The surface this binder covers is a mixed one. Part is a strand edge where a proline, a tyrosine and the carbon-rich stem of a lysine offer flat, greasy contact. Beside it lies an acidic loop, and beyond that a patch where arginines surround an exposed tyrosine. The target is a single-stranded DNA-binding protein from Azonexaceae, and the binder is a nanobody. The structures and the binding effects described here were all computed, by modelling each interface and scoring it; nothing was measured.

Target sequence: MLKVSVETEVIDLKTGISAKTGKPYNIREQEAWMYGYGRDGQPQKHPQKIKLTLDDEQEKGYPVGQYILDPASIYVDRFGQVAIRARLRVPAAAVPAQPKAA

Starting nanobody sequence: EVQLQASGGGFVQPGGSLRLSCAASGYTISNRDMGWFRQAPGKEREFVSAILNAGRDETYYADSVKGRFTISRDNSKNTVYLQMNSLRAEDTATYYCAPYRYDPDDDDDDDYYYWGQGTQVTVSS

Predicted structure:
């Protein structure tokens, strides 16, 4: 599980027209902090800053809090290669237990 | 589930006009970035026009259609339009509408478009 911390609700707008393609862009981004791994496969001590590109369906960015990288972040692109578009999910811990046979 | 339905295509002579419509269900077009794209047989799908919500509607066009095509939307009908004037043979293609998303820093943006059924536009003498 890749842990991600959101420390601010500020949304940065990335807008303009690409000089390379002439296409317009209008992208909402949010800063977050991901606890990753080094090349040796060991957990890093310090989180690294990442930029989350928000989806159309997200009227607001992520609230401040602790998340994991959603497995849905990983997909297969049109060339058959693994690709990543970072999305966050609240950890699946602590649904209050519904006990028991009684 | 998002469903986008492009319509209004047909056969037209050069210099003629058509108005395409894109209606959506399961997706609110108002306040969203929307685009028109086209694909001729044997060619890559290409950008035609976009209407972006950047505080107000802002419209953009590929160089090949500037001055001839006009994108607009009607929020009360949840519909986006493409008015095509002064049509040319080169405009012959299947036209698609989709939520518009382009990030110049991300090569894979095309993988997230919801491509509905297109509408055929044929411009021929």
């Amino acid at each position: 599980m890749l842990k991600v911390s959101v420390e601010t609700e500020v949304i940065d707008l990335k807008t303009g027209i690409s000089a390379k393609t002439g296409k317009p862009y209008n992208i909402r981004e949010q800063e977050a902090w991901m606890y990753g791994y080094g090349r040796d496969g060991q957990p890093q001590k310090h989180p690294q800053k990442i930029k989350l590109t928000l989806d159309d369906e997200q009227e607001k960015g992520y609230p401040v809090g602790q998340y994991i990288l959603d497995p849905a972040s990983i997909y297969v692109d049109r060339f058959g290669q693994v690709a990543i578009r970072a999305r966050l999910r609240v950890p699946a811990a602590a649904v209050p237990a519904q006990p028991k046979a009684a | 589930e998002v469903q986008l339905q492009a319509s209004g295509g047909g056969f037209v002579q050069p210099g003629g006009s058509l108005r395409l419509s894109c209606a959506a269900s399961g997706y609110t077009i108002s306040n969203r970035d929307m685009g028109w794209f086209r694909q001729a047989p044997g060619k890559e799908r290409e950008f035609v026009s976009a209407i972006l919500n950047a505080g107000r509607d802002e419209t953009y066009y590929a160089d090949s259609v500037k001055g001839r095509f006009t994108i607009s939307r009607d929020n009360s009908k949840n519909t986006v339009y493409l008015q095509m004037n002064s049509l040319r043979a080169e405009d012959t293609a299947t036209y698609y509408c989709a939520p518009y998303r382009y990030d110049p820093d991300d090569d894979d943006d095309d993988d997230y478009y919801y491509w509905g059924q297109g509408t055929q536009v044929t411009v021929s003498s």

Residues are numbered sequentially along each chain as shown, not by an antibody scheme. In the starting model, the nanobody's long CDR3 did most of the work. Its Tyr100 packed on target Pro24 and its Tyr102 on target Ser18, Thr21 and Lys23. Its Arg101 lay against target Arg85, and its Asp103 and Asp105 formed salt bridges with target Lys14. A run of aspartates, 105 to 111, faced the arginine patch. From CDR1, Tyr27 and Asp33 hydrogen-bonded to target Asp56 and Asn26. This design was the first template.

## Trial 1: Asp110Met

The change swapped a charged residue in the CDR3 aspartate run for a longer, uncharged one. Predicted binding stayed about level, and the template was kept. Asp110 had only brushed target Arg78, and Met110 did the same. With so little contact before or after, the charge at this position probably mattered little.

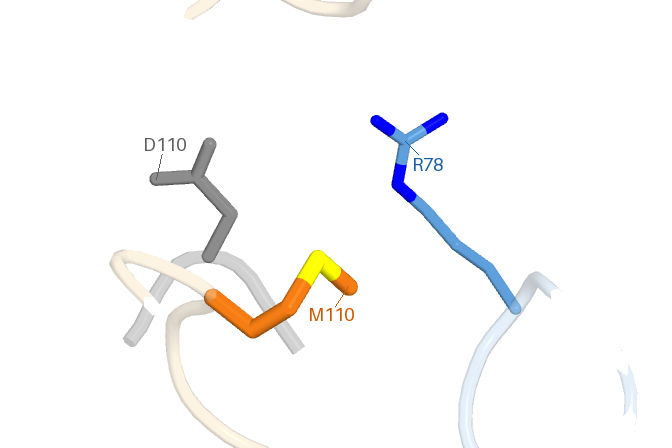
Asp110Met on the binder, with the old side chain in gray, the new one in orange and target Arg78 in blue. Here and below, any dashes link polar atoms that lie close in one sampled model; the text counts only contacts that most of the models share.

## Trial 2: Asp108Ser

This change, also in the aspartate run, was predicted to make next to no difference, so the template stood. Asp108 had sat near target Asp77, two negative charges close together, while Ser108 made no steady contact. Elsewhere, binder Arg101 lost its packing on target Arg85, and binder Tyr112 lost its packing on target Tyr75. Relief from the like charges may have been offset by that lost packing.

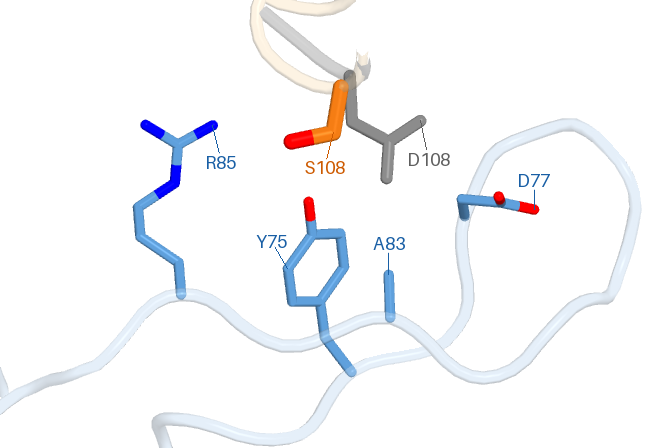
Asp108Ser on the binder, near target Tyr75, Asp77, Ala83 and Arg85.

## Trial 3: Ala50Ile and Tyr100His

One change enlarged a small CDR2 residue beside target Pro24; the other replaced the CDR3 tyrosine packed on that same proline. The pair brought a large predicted loss, and neither was kept. Tyr100 had also hydrogen-bonded to the backbone of Pro24. The new model was too uncertain for its contacts to be read, so the loss cannot be assigned to either change.

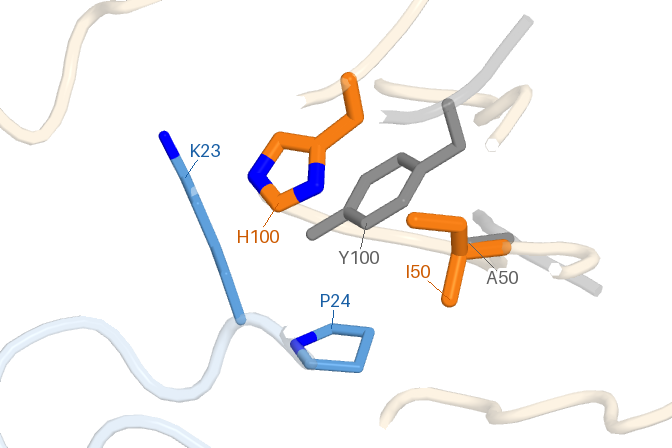
Ala50Ile and Tyr100His on the binder, near target Lys23 and Pro24.

## Trial 4: Tyr102Gly

This single change removed a whole aromatic side chain from CDR3. Binding was predicted to diminish severely, and the template was unchanged. Tyr102 had packed on target Ser18, Thr21 and Lys23 and hydrogen-bonded to Thr21. No reliable placement emerged for the glycine version. The likely reason is simple: glycine has no side chain with which to make any of those contacts.

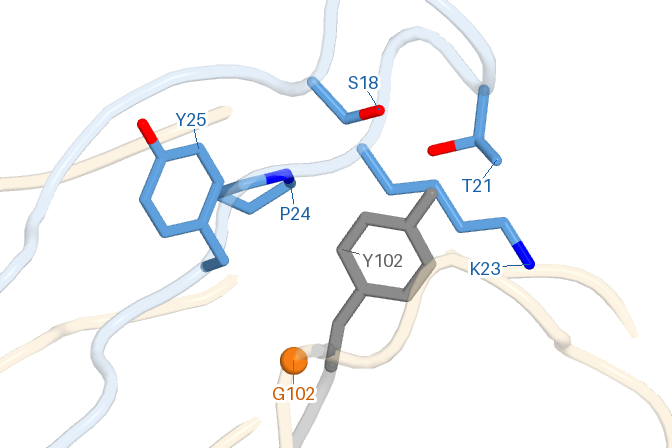
Tyr102Gly on the binder, near target Ser18, Thr21, Lys23, Pro24 and Tyr25.

## Trial 5: Arg32Lys, Asp103His, Asp106Tyr and Asp110Tyr

One change in CDR1 kept a positive charge, and three in CDR3 replaced aspartates with ring-bearing residues. Together they were predicted to boost binding clearly, and all four were carried into the new template. Lys32 packed on target Asp56 as Arg32 had. Asp103 gave up its salt bridge with target Lys14 but also its place near the like-charged Glu29; His103 packed on target Ile27 and Thr53 and hydrogen-bonded to Thr53. Tyr106 packed on target Arg85, and Tyr110 on Tyr75 and Arg85. Binder Arg101 turned from Arg85 to a salt bridge with target Asp56. The added aromatic contact probably helped, though the four changes were never separated.

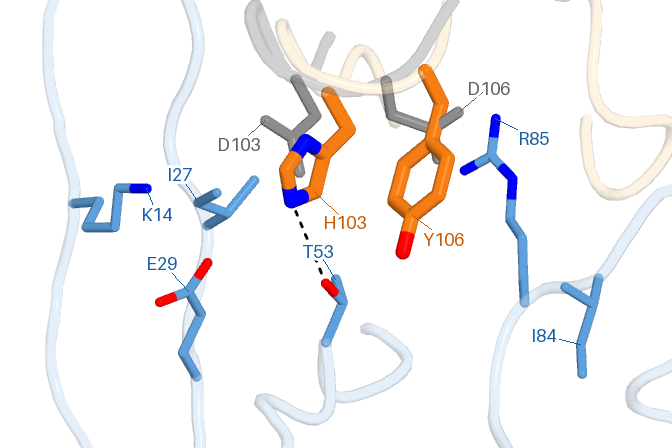
Asp103His and Asp106Tyr on the binder, near target Lys14, Ile27, Glu29, Thr53, Ile84 and Arg85.

## Trial 6: Asn31Gly

This CDR1 change trimmed a side chain at the rim of the interface. The modelled interaction was essentially unchanged, and the template stayed. Asn31 had made only a glancing contact with target Glu59, and Gly31 made none that lasted. Binder Leu52 also lost its packing on target Asn26. Asn31 probably had little to lose.

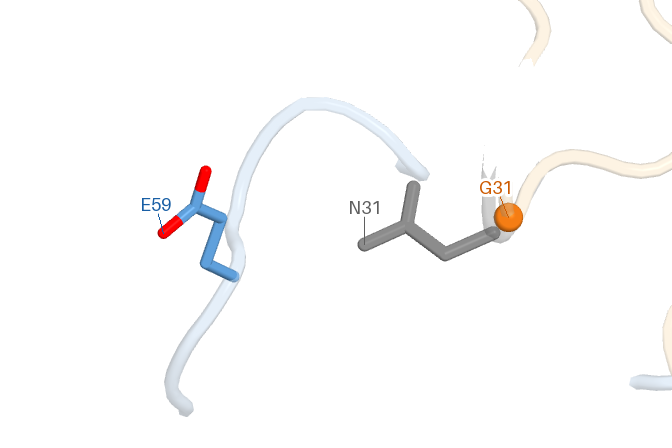
Asn31Gly on the binder, near target Glu59.

## Trial 7: Asn31Arg, Asp33Tyr, Asn53Thr and Tyr114Asn

Two changes fell in CDR1, one in CDR2 and one at the end of CDR3. As a set they weakened the modelled interaction, and none was kept. Arg31 formed a salt bridge with target Glu59, and Tyr33 kept the packing and hydrogen bond that Asp33 had made with Asn26. Against that, Thr53 lacked the backbone hydrogen bond Asn53 had made to Asn26, Asn114 lost a light touch on Glu57, and binder Tyr27 lost its hydrogen bond to Asp56. These losses may have outweighed the new charge pair, but no single change can be blamed.

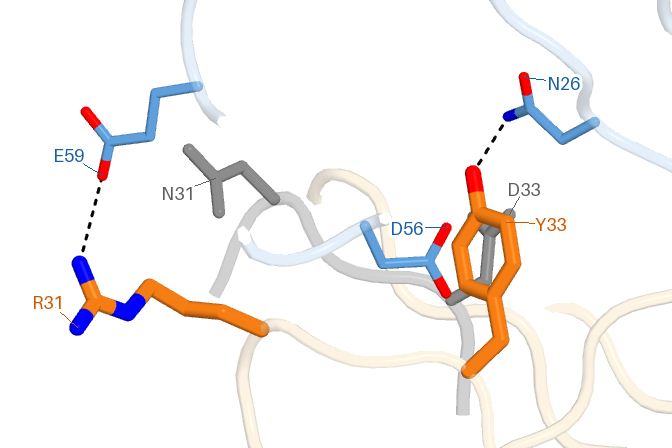
Asn31Arg and Asp33Tyr on the binder, near target Asn26, Asp56 and Glu59.

## Trial 8: Asn53Leu and His103Gln

The first change put a greasy side chain in CDR2; the second replaced the CDR3 histidine with a flexible amide. The result was a large predicted loss, and the template held. His103 had packed on target Ile27 and Thr53 and hydrogen-bonded to Thr53, while Asn53 had used its backbone to bond to Asn26. The model gave no trustworthy placement for the new pair, so its contacts do not explain the drop.

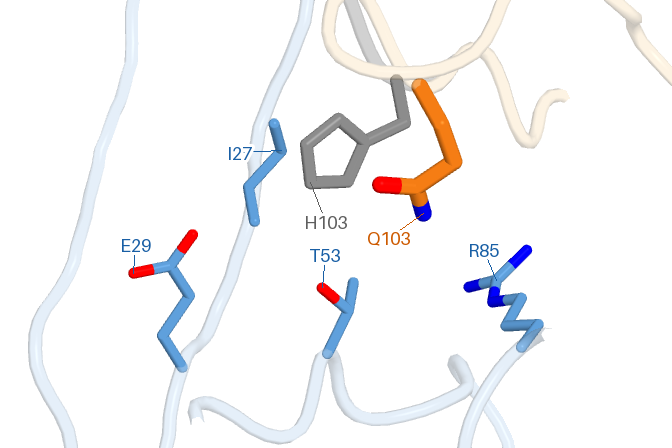
His103Gln on the binder, near target Ile27, Glu29, Thr53 and Arg85.

## Trial 9: Tyr27His, Tyr100Trp, His103Asn and Tyr114Lys

These changes touched CDR1 once and CDR3 three times. Binding was predicted to fall sharply, and all four were dropped. Trp100 kept the contacts of Tyr100 with Pro24 and added packing on Lys23. Asn103 kept the hydrogen bond to Thr53 but not the packing there. His27 lost both the hydrogen bond to target Asp56 and the packing on Glu57, and Lys114 lost Tyr114's light touch on Glu57. Lost contact along the acidic loop is a plausible cause, but the changes were not tested apart.

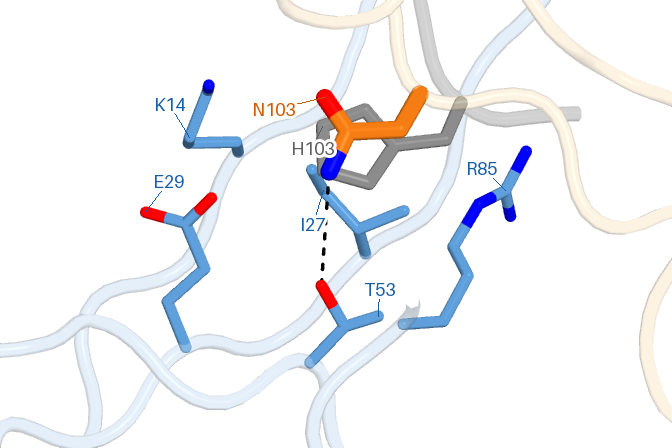
His103Asn on the binder, near target Lys14, Ile27, Glu29, Thr53 and Arg85.

## Trial 10: Asp109Pro

This single change put a rigid, uncharged ring into the aspartate run. It was predicted to strengthen binding clearly, and Pro109 joined the template. Asp109 had made no steady contact; Pro109 packed on target Tyr75. Binder Asp107 gained contact with Arg78, while Asp108 lost a hydrogen bond to Tyr75 and Tyr110 its packing on Arg85. Proline's less polar surface probably suits the tyrosine ring better than a charged aspartate did.

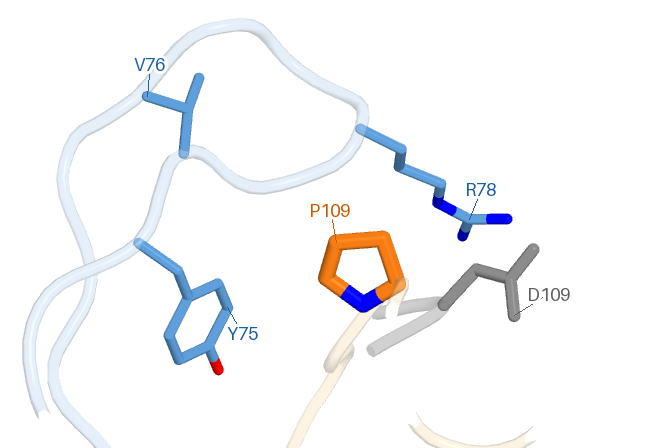
Asp109Pro on the binder, near target Tyr75, Val76 and Arg78.

## Trial 11: Asn31Pro and Asp111Tyr

One change lay at the CDR1 rim, the other at the end of the aspartate run. The pair gave a predicted loss, and the template was retained. Position 31 made no steady contact before or after. Asp111, by now in a salt bridge with target Arg85, gave way to a tyrosine that touched nothing steadily. Lys32 gained a hydrogen bond to the backbone of Asp56. Losing a negative charge opposite Arg85 is the likelier cause, though proline's effect was not isolated.

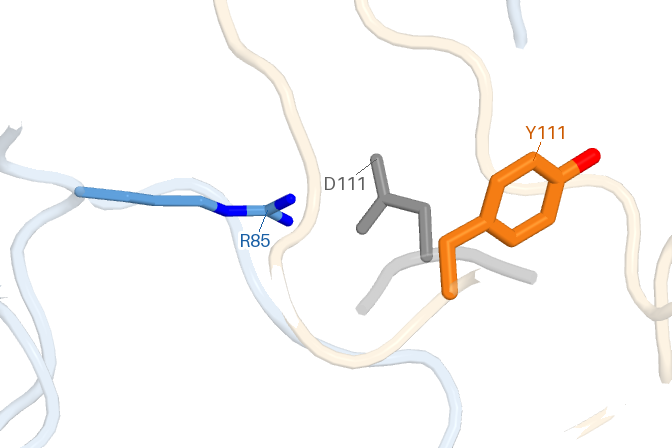
Asp111Tyr on the binder, near target Arg85.

## Trial 12: Ile29Val

This CDR1 change shortened a greasy side chain by one carbon. Predicted binding hardly moved, and the template stayed as it was. Neither Ile29 nor Val29 made steady contact with the target, and the two are alike in character, which probably accounts for the flat result.

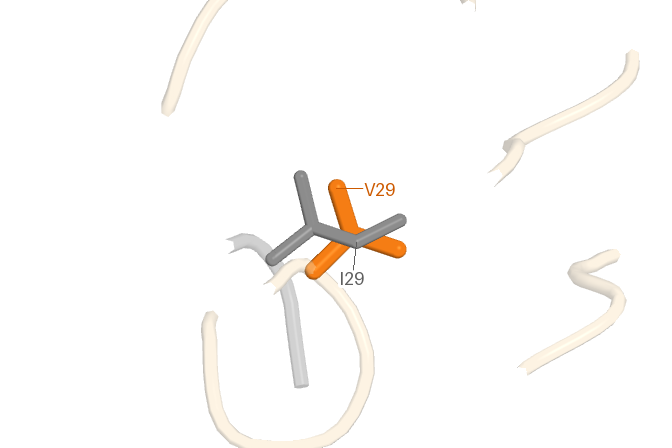
Ile29Val on the binder, where no target residue lies close enough to be drawn.

## Trial 13: Tyr102Gly and Asp111Asn

Both changes were in CDR3, one removing a side chain and the other only a charge. The modelled interaction became far weaker, and neither was adopted. Tyr102 now also packed on target Tyr25, and Asp111 held its salt bridge with Arg85. The new model was too unsure to show what replaced them. Tyr102Gly alone had cost as dearly in the earlier template, so it probably drove much of this loss; Asp111Asn's share is unknown.

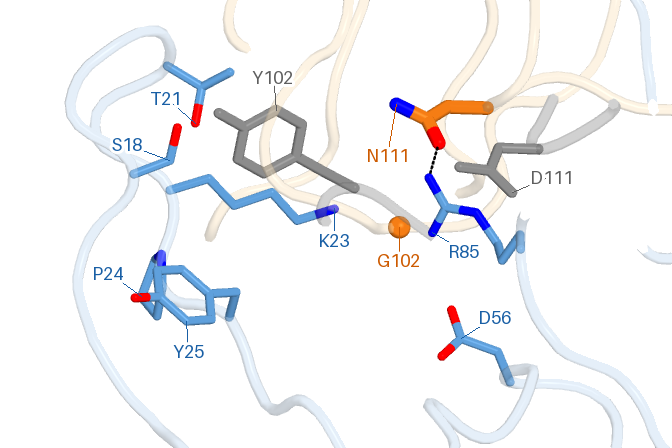
Tyr102Gly and Asp111Asn on the binder, near target Ser18, Thr21, Lys23, Pro24, Tyr25, Asp56 and Arg85.

## Trial 14: Arg101Tyr

This single change replaced a positive CDR3 side chain facing the acidic loop. It carried a large predicted loss, and Arg101 stayed. Arg101 had packed on target Asp56 and formed a salt bridge with it. Tyr101 still packed there and made a hydrogen bond, but binder Asp111 lost its salt bridge with Arg85. Tyrosine has no positive charge to pair with Asp56, which probably explains part of the drop.

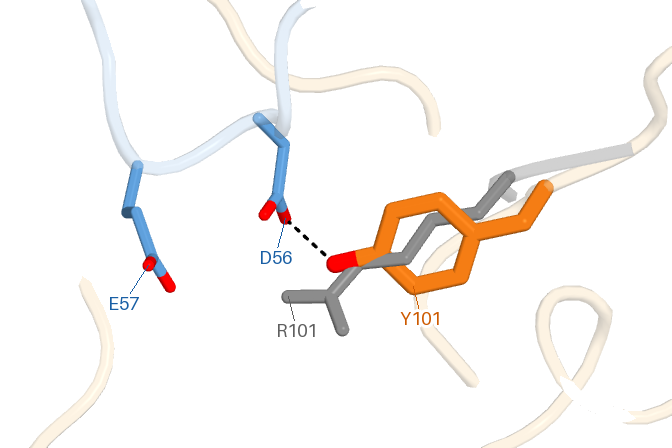
Arg101Tyr on the binder, near target Asp56 and Glu57.

## Trial 15: Ala54Val and Tyr113Asp

The first change enlarged a small CDR2 residue; the second put a charge near the end of CDR3. Together they were predicted to improve binding clearly, and both entered the template. Ala54 had grazed target Thr15 and Asn26, whereas Val54 packed on Asn26. Position 113 made no steady contact either way. Binder Tyr110 gained packing on Asp55 and a hydrogen bond to Asp56, and Tyr114 packed on Glu57, while Asp107 lost a salt bridge with Arg78. Valine's extra bulk may have helped, but the pair was not split.

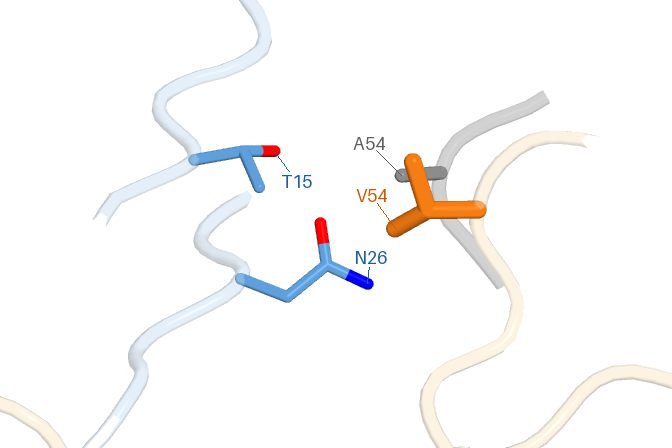
Ala54Val on the binder, near target Thr15 and Asn26.

## Trial 16: Asn31Arg

This change placed a positive charge at the CDR1 rim. Predicted binding came out about even, so Asn31 remained. Arg31 formed a salt bridge with target Glu59, as in Trial 7, and Asn53 regained its backbone hydrogen bond to Asn26. Lys32, however, lost its packing on Asp56. That loss may have offset the new charge pair.

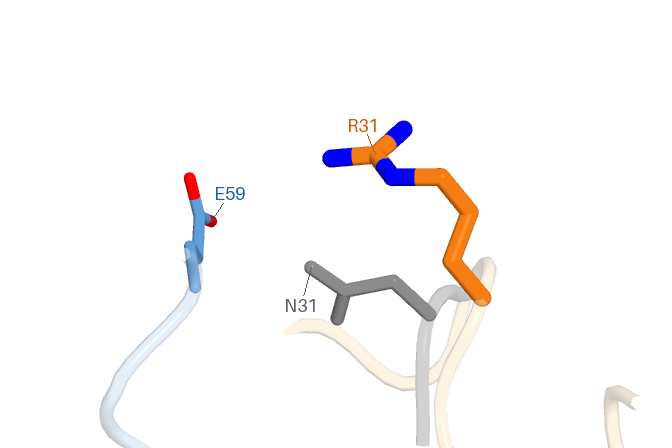
Asn31Arg on the binder, near target Glu59.

## Trial 17: Leu52Phe and Tyr102Met

One change enlarged a CDR2 side chain, and the other replaced the central CDR3 tyrosine with a flexible, greasy one. Binding was predicted to drop heavily, and the template was kept. Phe52 gained packing on target Thr15, Pro24, Tyr25 and Asn26. Met102 kept only the packing on Lys23, losing Ser18, Thr21, Tyr25 and the hydrogen bond. Binder Asp108 also lost its salt bridge with Arg85. Methionine cannot replace tyrosine's hydroxyl or ring, a probable part of the cause.

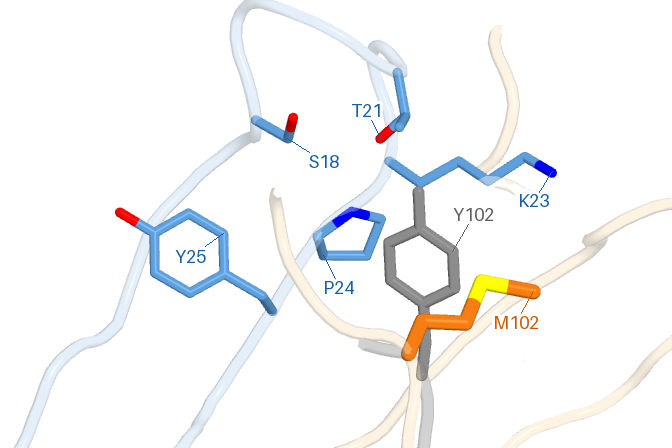
Tyr102Met on the binder, near target Ser18, Thr21, Lys23, Pro24 and Tyr25.

## Trial 18: Leu52Phe, Arg56Gly, His103Tyr and Tyr106Asp

Two changes were in CDR2 and two in CDR3. The set was predicted to diminish binding greatly, and none was carried forward. Phe52 again gained packing, position 56 made no steady contact either way, and Tyr103 kept its packing while moving its hydrogen bond from Thr53 to Arg85. Asp106 lost Tyr106's packing on Arg85, and Asp108 lost its salt bridge there. Weaker contact with Arg85 may be to blame, but the changes were not separated.

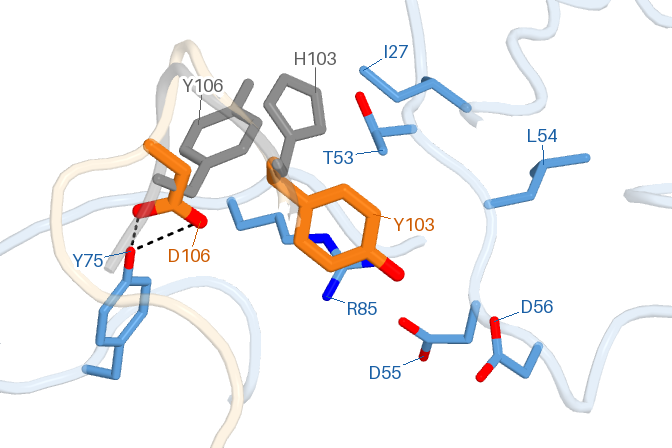
His103Tyr and Tyr106Asp on the binder, near target Ile27, Thr53, Leu54, Asp55, Asp56, Tyr75 and Arg85.

## The best design and what this target wants

The best design was the template set in Trial 15. It carries Arg32Lys, Ala54Val, Asp103His, Asp106Tyr, Asp109Pro, Asp110Tyr and Tyr113Asp, and its predicted gain over the starting nanobody is large.

Final nanobody sequence: EVQLQASGGGFVQPGGSLRLSCAASGYTISNKDMGWFRQAPGKEREFVSAILNVGRDETYYADSVKGRFTISRDNSKNTVYLQMNSLRAEDTATYYCAPYRYHPDYDDPYDYDYWGQGTQVTVSS

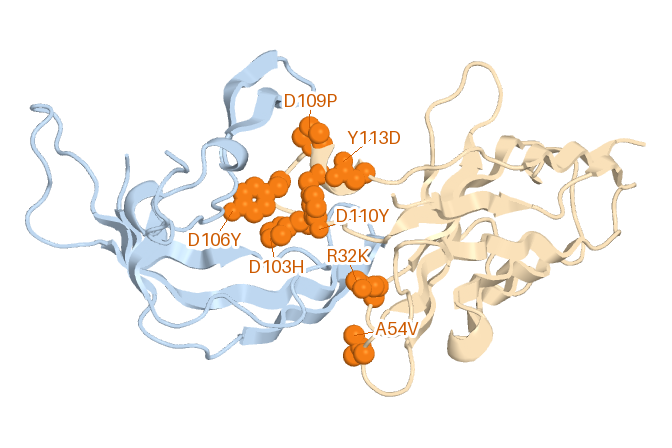
The whole final complex, with the target in pale blue, the binder in pale orange and the side chains that differ from the start as orange spheres.

The predictions favor tyrosine at binder position 102 above all, set among target Ser18, Thr21, Lys23 and Tyr25. Glycine alone was costly there, and methionine failed alongside another change. They also favor a positive charge at 101 facing Asp56 and Glu57, where tyrosine alone fell far short.

Beside Ile27 and Thr53, histidine at 103 looks best, although glutamine, asparagine and tyrosine were each tried only in company. Tyr100 on Pro24 also seems worth keeping, with the same doubt about histidine and tryptophan.

Around Tyr75 and Arg85, the predictions favor rings set among a few acids. Pro109 earned its place alone; Tyr106 and Tyr110 arrived in a group. Asp111 is best left acidic, since both replacements came in losing pairs. Asp108 was dispensable in the starting design, but it pairs with Arg85 and Arg87 in the final one.

In CDR2, Val54 on Asn26 is favored, though it was tested only with Tyr113Asp. Phe52 is best avoided for now: it added contacts yet appeared in two heavy predicted losses, never alone. Tyr27 and Tyr114, which meet the acidic loop, are also safer kept.

Positions 29 and 31 offer little. Valine at 29, and glycine or arginine at 31, left predicted binding about level, even when arginine gained a salt bridge. On this target, a new contact at the rim has not been a reliable sign of a better design.